The target is the probable endolytic peptidoglycan transglycosylase RlpA from Aquifex aeolicus.

Target sequence: CSVKTSYKEKGRVYNGKCPEYAKVWVHYCPTKYAYTDRYQHLSKVKIVNPRNGKSVKISLRLNKKVRGICLPKRLKKYLGKPFLGKVYLLRCGENGVKKCPKYIRGYASWYGGKFHGRKTASGIRFNQHEYYAAHRYLPFGTLLEVKNLKNGRKVIVKVVDRGPYVRGRHLDLSYAAAKKLGMIRDGVIPFEAKVLRCGY

Starting minibinder sequence: MRRRVLRAVRRLLRRFFGRNAERLFEAYREGAEEIMERLRGATAAELTEILLTHLEYVVLNIKGEIRVSERKLRRLKREFRRVVRRELR

Computed backbone of the complex, before any changes:
């Protein structure tokens, strides 16, 4: 926990599918890959069988029809018969291999107050007084240091929503972020943003 | 399920926006797919509202080119809830 705790509040996936630790039923399937209904697609975990202490580190493919974790049958001789596994998260989803650009550039606008209190595309409640942003494809939770190129002002925002969808627009900001940037009257400004942390 | 929801939304947009429907759907599709993927643990009611909020944002985001009355938007939202909630069951 640091003085910038608001920006380090998480390391977890918004949809709640990447617990850092969980007890999960482990069984075996006639498949090449490991599957789960409990983790984001291509998460990596360490699975420990508490009865014999044996473990494996393995990537899990999301499959909603699988209950718990289903491992390739070849691991049964090593790990033992089906067990309630201690599962430790090593990486949530593909985020560890997926990179955000270092910077983004374009034109930013801001949200009207109509969406205050409503849930965003990420599922969190939009608060126009927090420093939030919408972006078409950056991972939710990404932190951006946005610079208004007209006046040099900066603000740090978190990507929590998708959009904008107007041609020539690349970022949509909360009211508070837009106010901090001095852009309320302008409506639309040219910006450059540094990606401080790529989200999940 | 996701394909059924998207097909229903596309059909709904055609009813309300005619020739502008495809542009709105194109803008809506990717976000809607991501919402359904990330929030698959949400109830049908919760997911319907998030998907509707996203649609409303898309419609209003493009409003400079597509005129939408408050009455039309209210009707669209009502129909959206009925259709999408059914498809999410």
């Amino acid at each position: 926990c640091s003085v910038k705790t608001s920006y380090k509040e998480k390391g977890r996936v918004y949809n709640g599918k990447c617990p850092e630790y969980a007890k999960v039923w482990v069984h075996y399937c006639p498949t090449k890959y490991a599957y789960t209904d409990r983790y984001q697609h291509l998460s990596k975990v360490k699975i420990v069988n508490p009865r014999n202490g044996k473990s494996v580190k393995i990537s899990l493919r999301l499959n909603k029809k699988v209950r718990g974790i289903c491992l390739p049958k070849r691991l049964k001789k090593y790990l033992g018969k089906p067990f309630l596994g201690k599962v430790y998260l090593l990486r949530c989803g593909e985020n560890g291999v997926k990179k955000c650009p270092k910077y983004i550039r374009g034109y930013a606008s801001w949200y009207g107050g109509k969406f205050h209190g409503r849930k965003t595309a990420s599922g969190i409640r939009f608060n126009q007084h927090e420093y939030y942003a919408a972006h078409r494809y950056l991972p939710f939770g990404t932190l951006l240091e946005v610079k208004n190129l007209k006046n040099g002002r900066k603000v740090i925002v978190k990507v929590v929503d998708r959009g904008p969808y107007v041609r020539g627009r690349h970022l949509d900001l909360s009211y508070a972020a837009a106010k901090k940037l001095g852009m309320i009257r302008d409506g639309v400004i040219p910006f450059e943003a540094k990606v401080l942390r790529c989200g999940y | 399920m996701r394909r059924r929801v998207l097909r229903a939304v596309r059909r709904l947009l055609r009813r309300f926006f005619g020739r502008n429907a495809e542009r709105l759907f194109e803008a809506y599709r990717e976000g809607a797919e991501e919402i359904m993927e990330r929030l698959r643990g949400a109830t049908a009611a919760e997911l319907t509202e998030i998907l509707l909020t996203h649609l409303e944002y898309v419609v209003l985001n493009i409003k400079g080119e597509i005129r939408v009355s408050e009455r039309k938007l209210r009707r669209l939202k009502r129909e959206f809830r009925r259709v999408v909630r059914r498809e999410l069951r």

All structures and outcomes here are computed predictions, and none is a laboratory measurement.

Trial 1 introduces Y57→W, V58→Y and L73→R into the starting binder, and predicted affinity falls sharply. Before the edits, binder Y57 lies among target Y111, F115 and G163 to Y165 and hydrogen-bonds to D172. Binder V58 rests on target Y165, and L73 grazes target K114. Afterward, the binder has no reliable placement. Tryptophan lacks the tyrosine hydroxyl, and enlarging adjacent side chains may crowd the site. The starting sequence remains the working design.

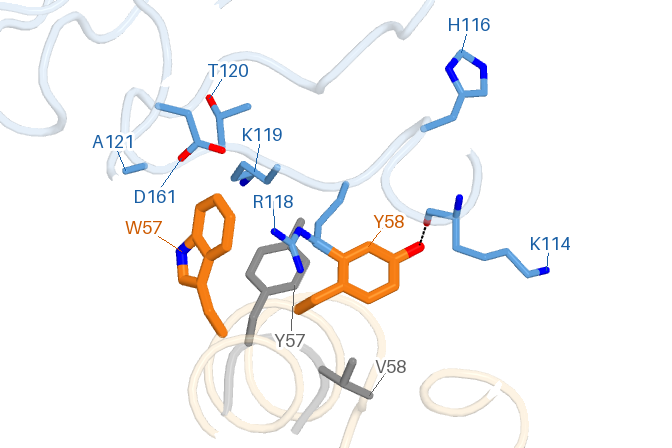
Y57→W and V58→Y near target K114, R118 and D161, with the old binder overlaid on the new pose, old side chains in gray, new ones in orange and target residues in blue. These views use one predicted model apiece and draw its polar contacts as dashes; the description keeps to bonds found in a majority of the models.

In trial 2, A27→V and R40→Y are predicted to destabilize the complex greatly. Binder A27, on helix 2, sits against target Y165, whereas loop residue R40 has no lasting partner. The variant finds no convincing pose. Branched valine may fit poorly where alanine suffices, although its effect cannot be separated from that of the loop edit.

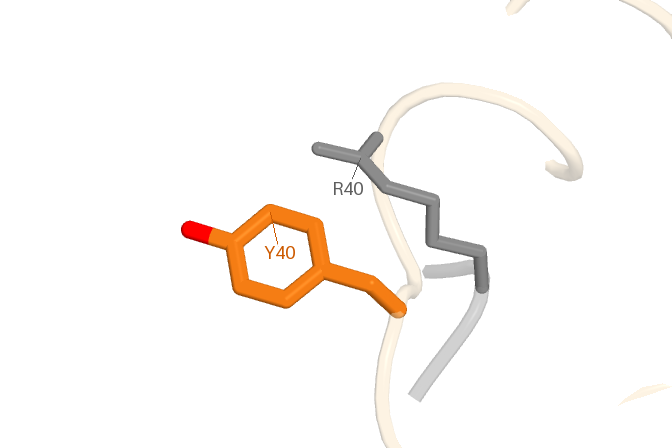
R40→Y with the old binder overlaid and no target residue near enough to draw.

For trial 3, with E34→Y, Y57→M and N61→L, the predicted binding outlook is strongly negative. Binder E34 normally forms a salt bridge with target R162, Y57 bonds to target D172, and N61 bonds to the target backbone at Y165 and V166. The edits remove the charge, hydroxyl and amide involved, which may explain why no dependable pose emerges.

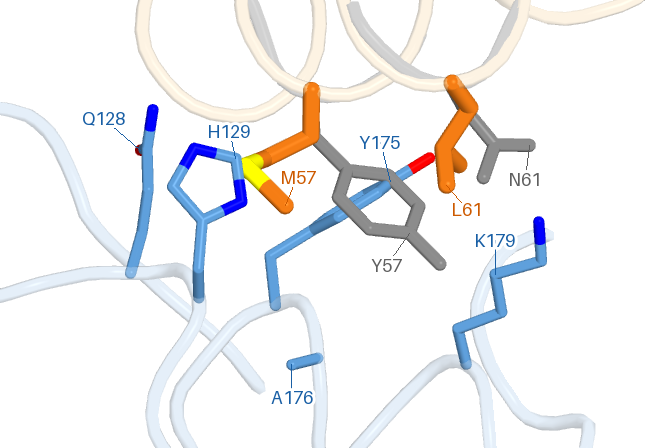
Overlay of Y57→M and N61→L near target Q128, H129 and Y175.

With E34→G and T53→F in trial 4, modelled affinity drops steeply. Glycine cannot pair with target R162 or cover F140 as binder E34 does, and it tends to loosen helices. Phenylalanine adds bulk where binder T53 fits against target F115 and hydrogen-bonds to R118. Either edit could account for the variant's uncertain placement.

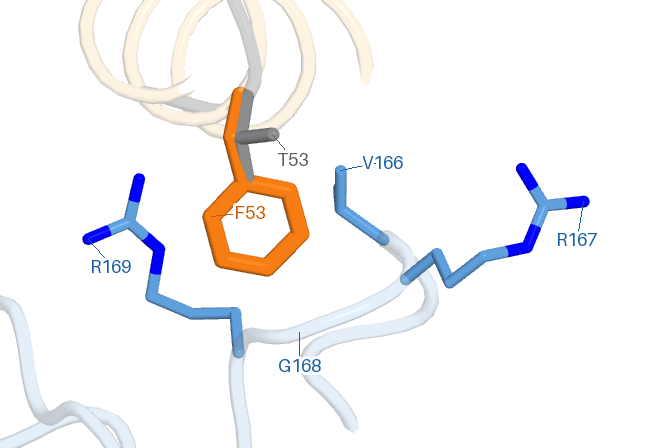
Overlay of T53→F near target V166, R167 and R169.

Trial 5 makes R38→G and I62→F, which greatly destabilize the modelled complex. In the working design, binder R38 leans on target F140 and I62 only brushes target Y165. The variant cannot be placed with confidence, perhaps because glycine removes packing and weakens helix 2, or because the new ring is too large.

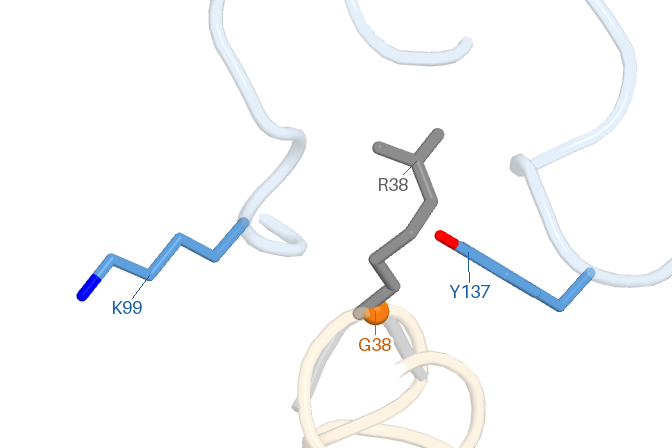
Overlay of R38→G near target K99 and Y137.

For trial 6, with G41→D, T53→N and I62→L, the predicted binding outlook is strongly positive. Where binder G41 has no steady contact, D41 forms a salt bridge with target R61, hydrogen-bonds to Y35 and lies against Y33. Binder N53 stays on target R118 but gives up F115, and its hydrogen bond moves to the K119 backbone. Binder L62 settles onto target Y165 and V166.

The pose also shifts, letting binder R23 bond to the target Y165 backbone and bringing binder R40 against the like-charged target R61. The new loop anchor plausibly contributes, but no edit is tested alone. All three enter the working design.

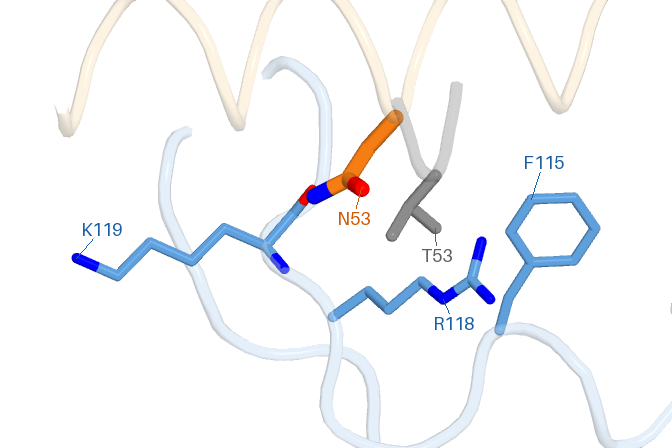
T53→N beside target F115, R118 and K119.

With R19→E, R38→Y and K77→M in trial 7, predicted affinity falls sharply. Binder position 19 makes no steady contact in either form, and M77 removes a positive charge near target R118. Binder Y38 keeps target F140 but trades the arginine's contacts with H41 and Y200, including the Y200 hydrogen bond, for N95, S122 and a bond to E94. Elsewhere, binder E30 and E37 gain contacts, while E46 loses its salt bridge to target K119. This mixed exchange does not clearly explain so large a decline.

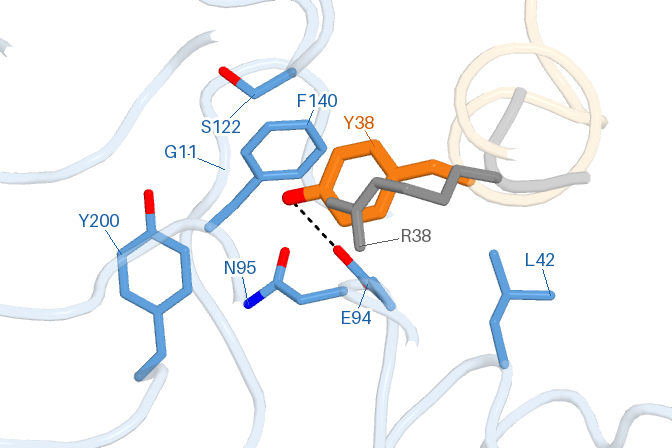
R38→Y among target E94, N95, S122, F140 and Y200.

In trial 8, E34→Y, E37→H and K77→Y are expected to destabilize the complex severely. Binder E37 ordinarily lies against target L42 and E94, and E34 pairs with target R162. Although the edits remove like charges near target E94 and R118, no trustworthy pose results. Losing the R162 salt bridge may outweigh any such relief, consistent with trials 3 and 4.

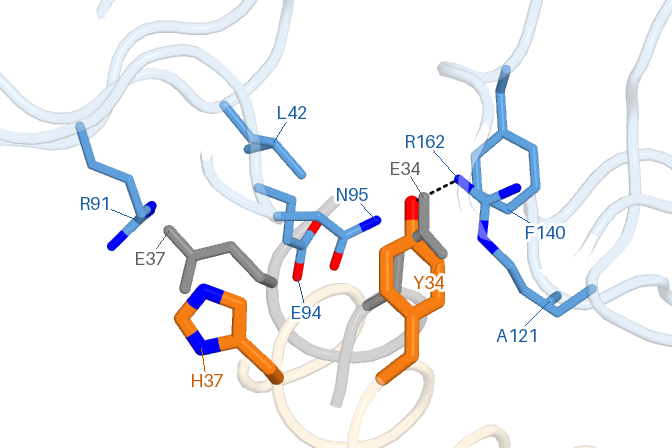
E34→Y and E37→H near target L42, E94, F140 and R162.

For trial 9, with E33→Y, E56→D and L62→R, the computed binding outlook is very unfavorable. Binder E33 has no regular partner, but E56 forms salt bridges with target K114 and R118, and L62 covers target Y165 and V166. The variant's position is unresolved. Aspartate may be too short for those bridges, and arginine brings charge to a largely nonpolar contact.

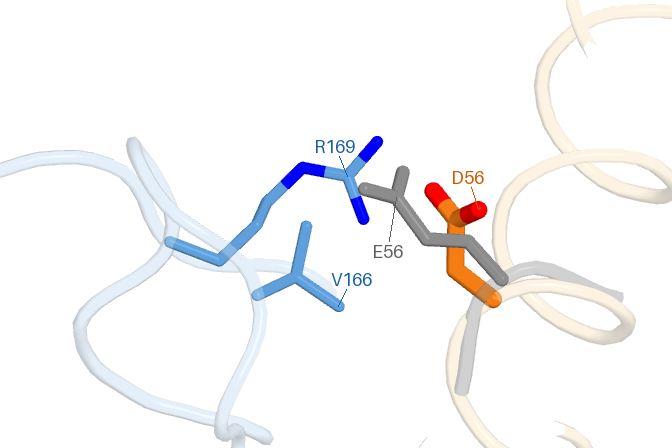
Overlay of E56→D near target V166 and R169.

With E37→R and N53→E in trial 10, modelled affinity drops greatly. The first edit reverses the binder's charge beside target L42 and E94. The second replaces the amide that bonds to the target K119 backbone with a longer carboxylate, which cannot donate a hydrogen bond. That loss may help explain the absence of a credible pose.

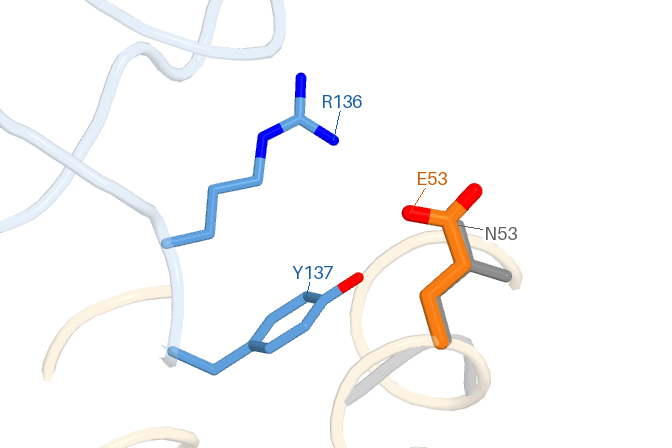
Overlay of N53→E near target R136 and Y137.

Trial 11 makes A27→W, I35→D and I50→Y, which destabilize the predicted complex. The original binder residues rest on target Y165, A121 and K119, respectively. The variant adopts a different pose: binder W27 bonds to target E130 and lies on Y131, while binder D35 skims target I124. Binder Y50 meets target R91, C92 and Y200, bonding to the C92 backbone. These contacts apparently fail to replace the original nonpolar fit.

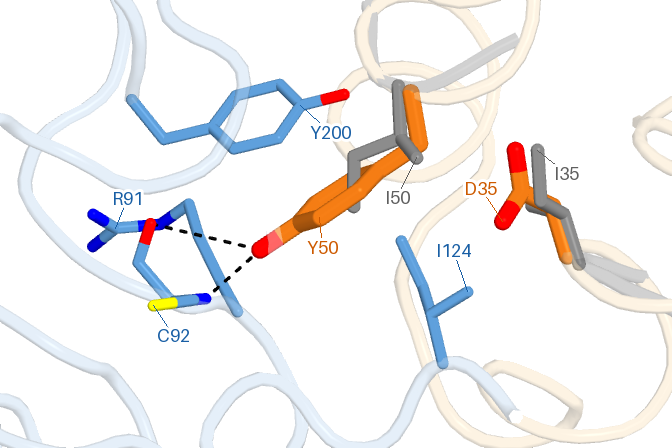
Overlay of I50→Y and I35→D near target R91, C92, I124 and Y200.

For trial 12, with E37→R and R40→P, the predicted binding outlook is probably negative. Binder R37 gains a salt bridge with target E94 but loses the L42 contact and the backbone hydrogen bond to target R61. Binder P40 stays against target Y33 and R61 without the like charge. Binder R38 and D41 gain hydrogen bonds, while E46 loses its bridge to target K119. Several changes look helpful, so the contacts leave this tentative result unexplained.

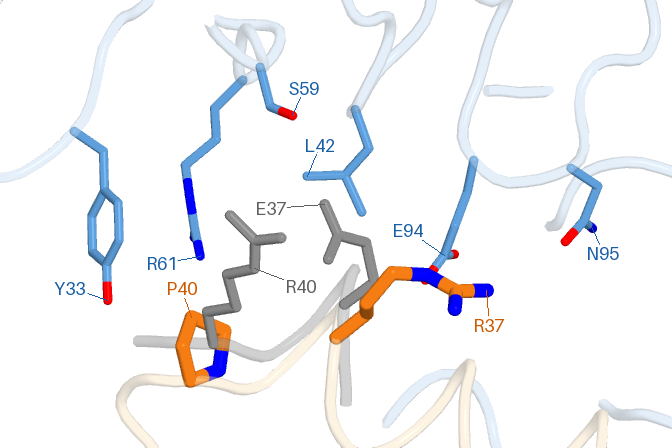
E37→R and R40→P beside target Y33, L42, R61 and E94.

With R38→H, E46→N and N53→W in trial 13, computed affinity falls steeply. Histidine lacks the reach of binder R38, which spans target H41, F140 and Y200, and neutral N46 cannot form a salt bridge with target K119. Tryptophan may overfill the space beside target R118, as phenylalanine may in trial 4. No reliable pose is available to distinguish these possibilities.

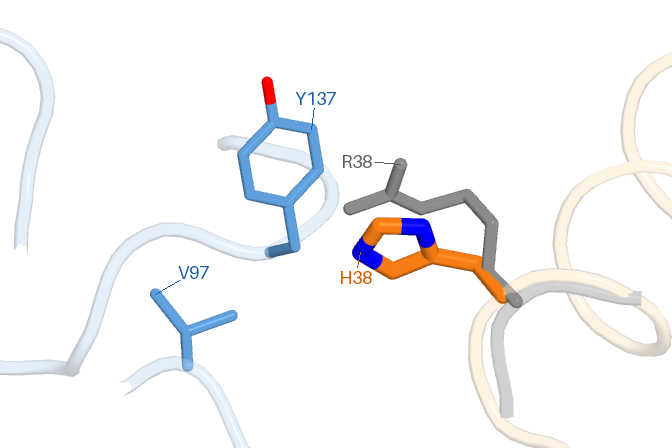
Overlay of R38→H near target V97 and Y137.

In trial 14, D41→G and N61→Y are predicted to destabilize the complex greatly. Restoring glycine removes the binder side chain that engages target Y33, Y35 and R61. Tyrosine is unlikely to reproduce the bonds from the compact amide of binder N61 to the target backbone at Y165 and V166. With both sites altered, the binder's placement becomes uncertain.

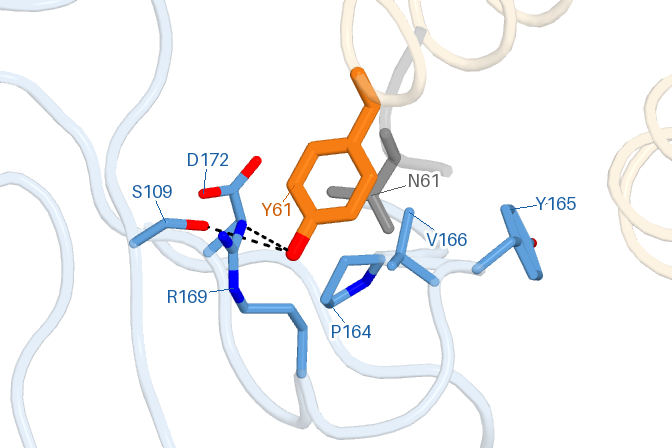
N61→Y near target P164, Y165, V166 and D172.

For trial 15, with I35→R, E37→W and R40→W, the modelled binding outlook is very poor. Binder I35 normally touches target A121, E37 meets target L42 and E94, and R40 lies along target Y33 and R61. No convincing arrangement remains. Charge may be unwelcome at position 35, as trial 11 also suggests, though the bulky tryptophans could equally interfere.

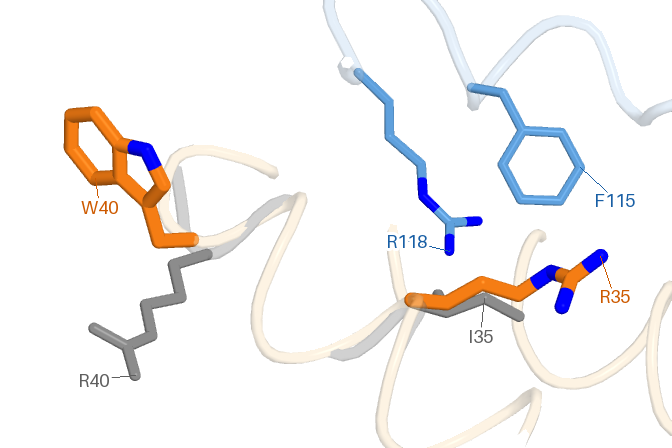
Overlay of I35→R and R40→W near target F115 and R118.

With R23→E, E37→R and N61→Y in trial 16, predicted affinity drops sharply. Glutamate removes a like charge near target R167 but cannot donate the bond that binder R23 makes to the target Y165 backbone. The pose is undetermined. Because E37→R permits a defined pose in trial 12, losing the backbone bonds of binder N61 is a plausible cause, though not an isolated one.

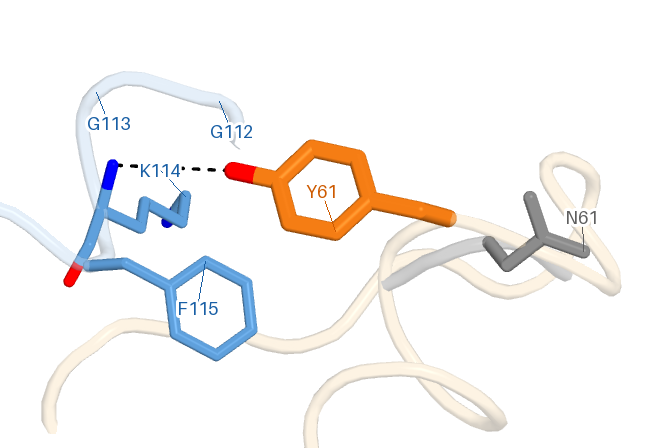
Overlay of N61→Y near target G113, K114 and F115.

Trial 17 makes L39→H and E46→D, which stabilize the predicted complex. Binder L39 only grazes target A121 to G123, whereas H39 hydrogen-bonds to the A121 backbone, suggesting that a polar side chain suits this stretch. Binder R38 gains packing and a backbone bond at target S122, and E56 meets target F115. The shorter D46 gives up the salt bridge to target K119, so that bridge appears dispensable. Both edits join the working design.

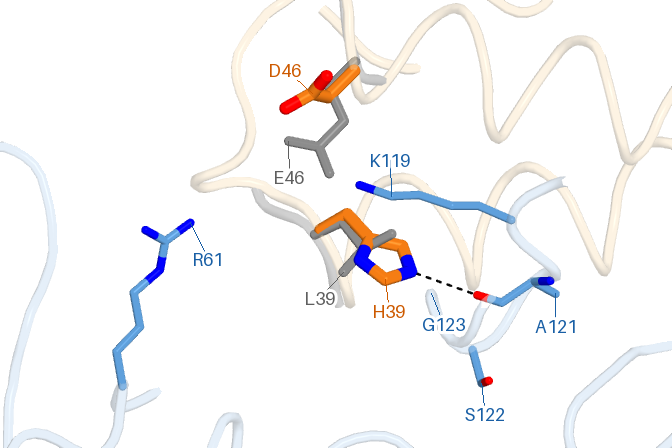
L39→H and E46→D beside target K119, A121, S122 and G123.

For trial 18, with R23→I, G31→A and R67→G, the predicted binding outlook is positive. Binder I23 has no steady contact, giving up both the bond to target Y165 and the like-charge contact with R167. Binder A31 reaches target R162, which glycine does not, and H54 now meets it too. Position 67 has no lasting partner before or after. Packing is lost between binder R38, E56 and L62 and target E94, F115 and V166, respectively. Less repulsion and a helix-favoring methyl group may outweigh these losses, and all three edits are kept.

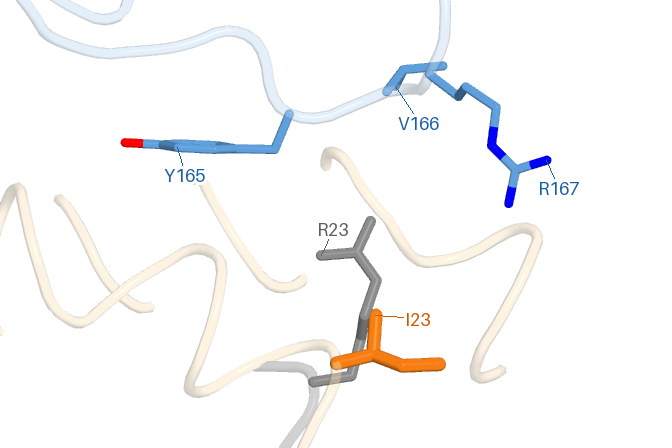
R23→I near target Y165, V166 and R167.

The best design overall comes from trial 18 and carries R23→I, G31→A, L39→H, G41→D, E46→D, T53→N, I62→L and R67→G. Its interface is modelled with confidence, and it is predicted to bind far better than the starting design.

Final sequence: MRRRVLRAVRRLLRRFFGRNAEILFEAYREAAEEIMERHRDATAADLTEILLNHLEYVVLNLKGEIGVSERKLRRLKREFRRVVRRELR

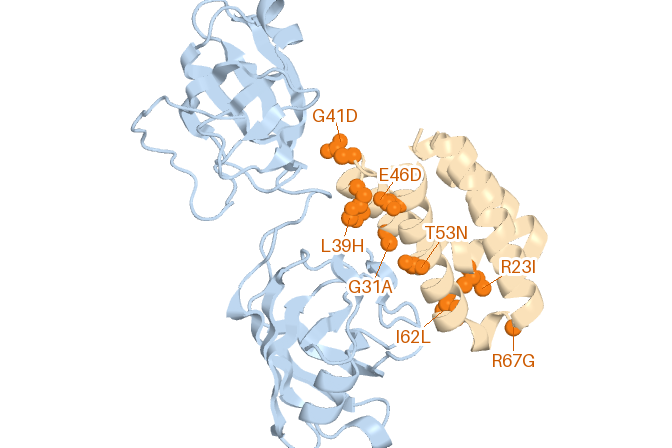
The whole final complex, with the target in pale blue, the binder in pale orange and side chains that differ from the start as orange spheres.

The predictions favor a binder whose helix 3 fits closely against target K114 to K119 and G163 to V166. Binder Y57 supplies a ring for the aromatic cluster and a hydroxyl for target D172, while N53 and N61 offer compact amides to the target backbone. Binder E56 reaches target R118, I50 rests on target K119, and A27, H54, V58 and L62 surround target Y165.

Along helix 2 and the following loop, the favored binder places acidic E34 and D41 opposite target R162 and R61. Small A31 and nonpolar I35 provide packing, and R38 and H39 bond to the target backbone at S122 and A121.

The predictions disfavor designs with larger side chains at binder positions 27, 53 or 61, charge at 35 or 62, or replacements for E34, R38 or Y57. Every trial combines edits, so these preferences are inferences about individual positions.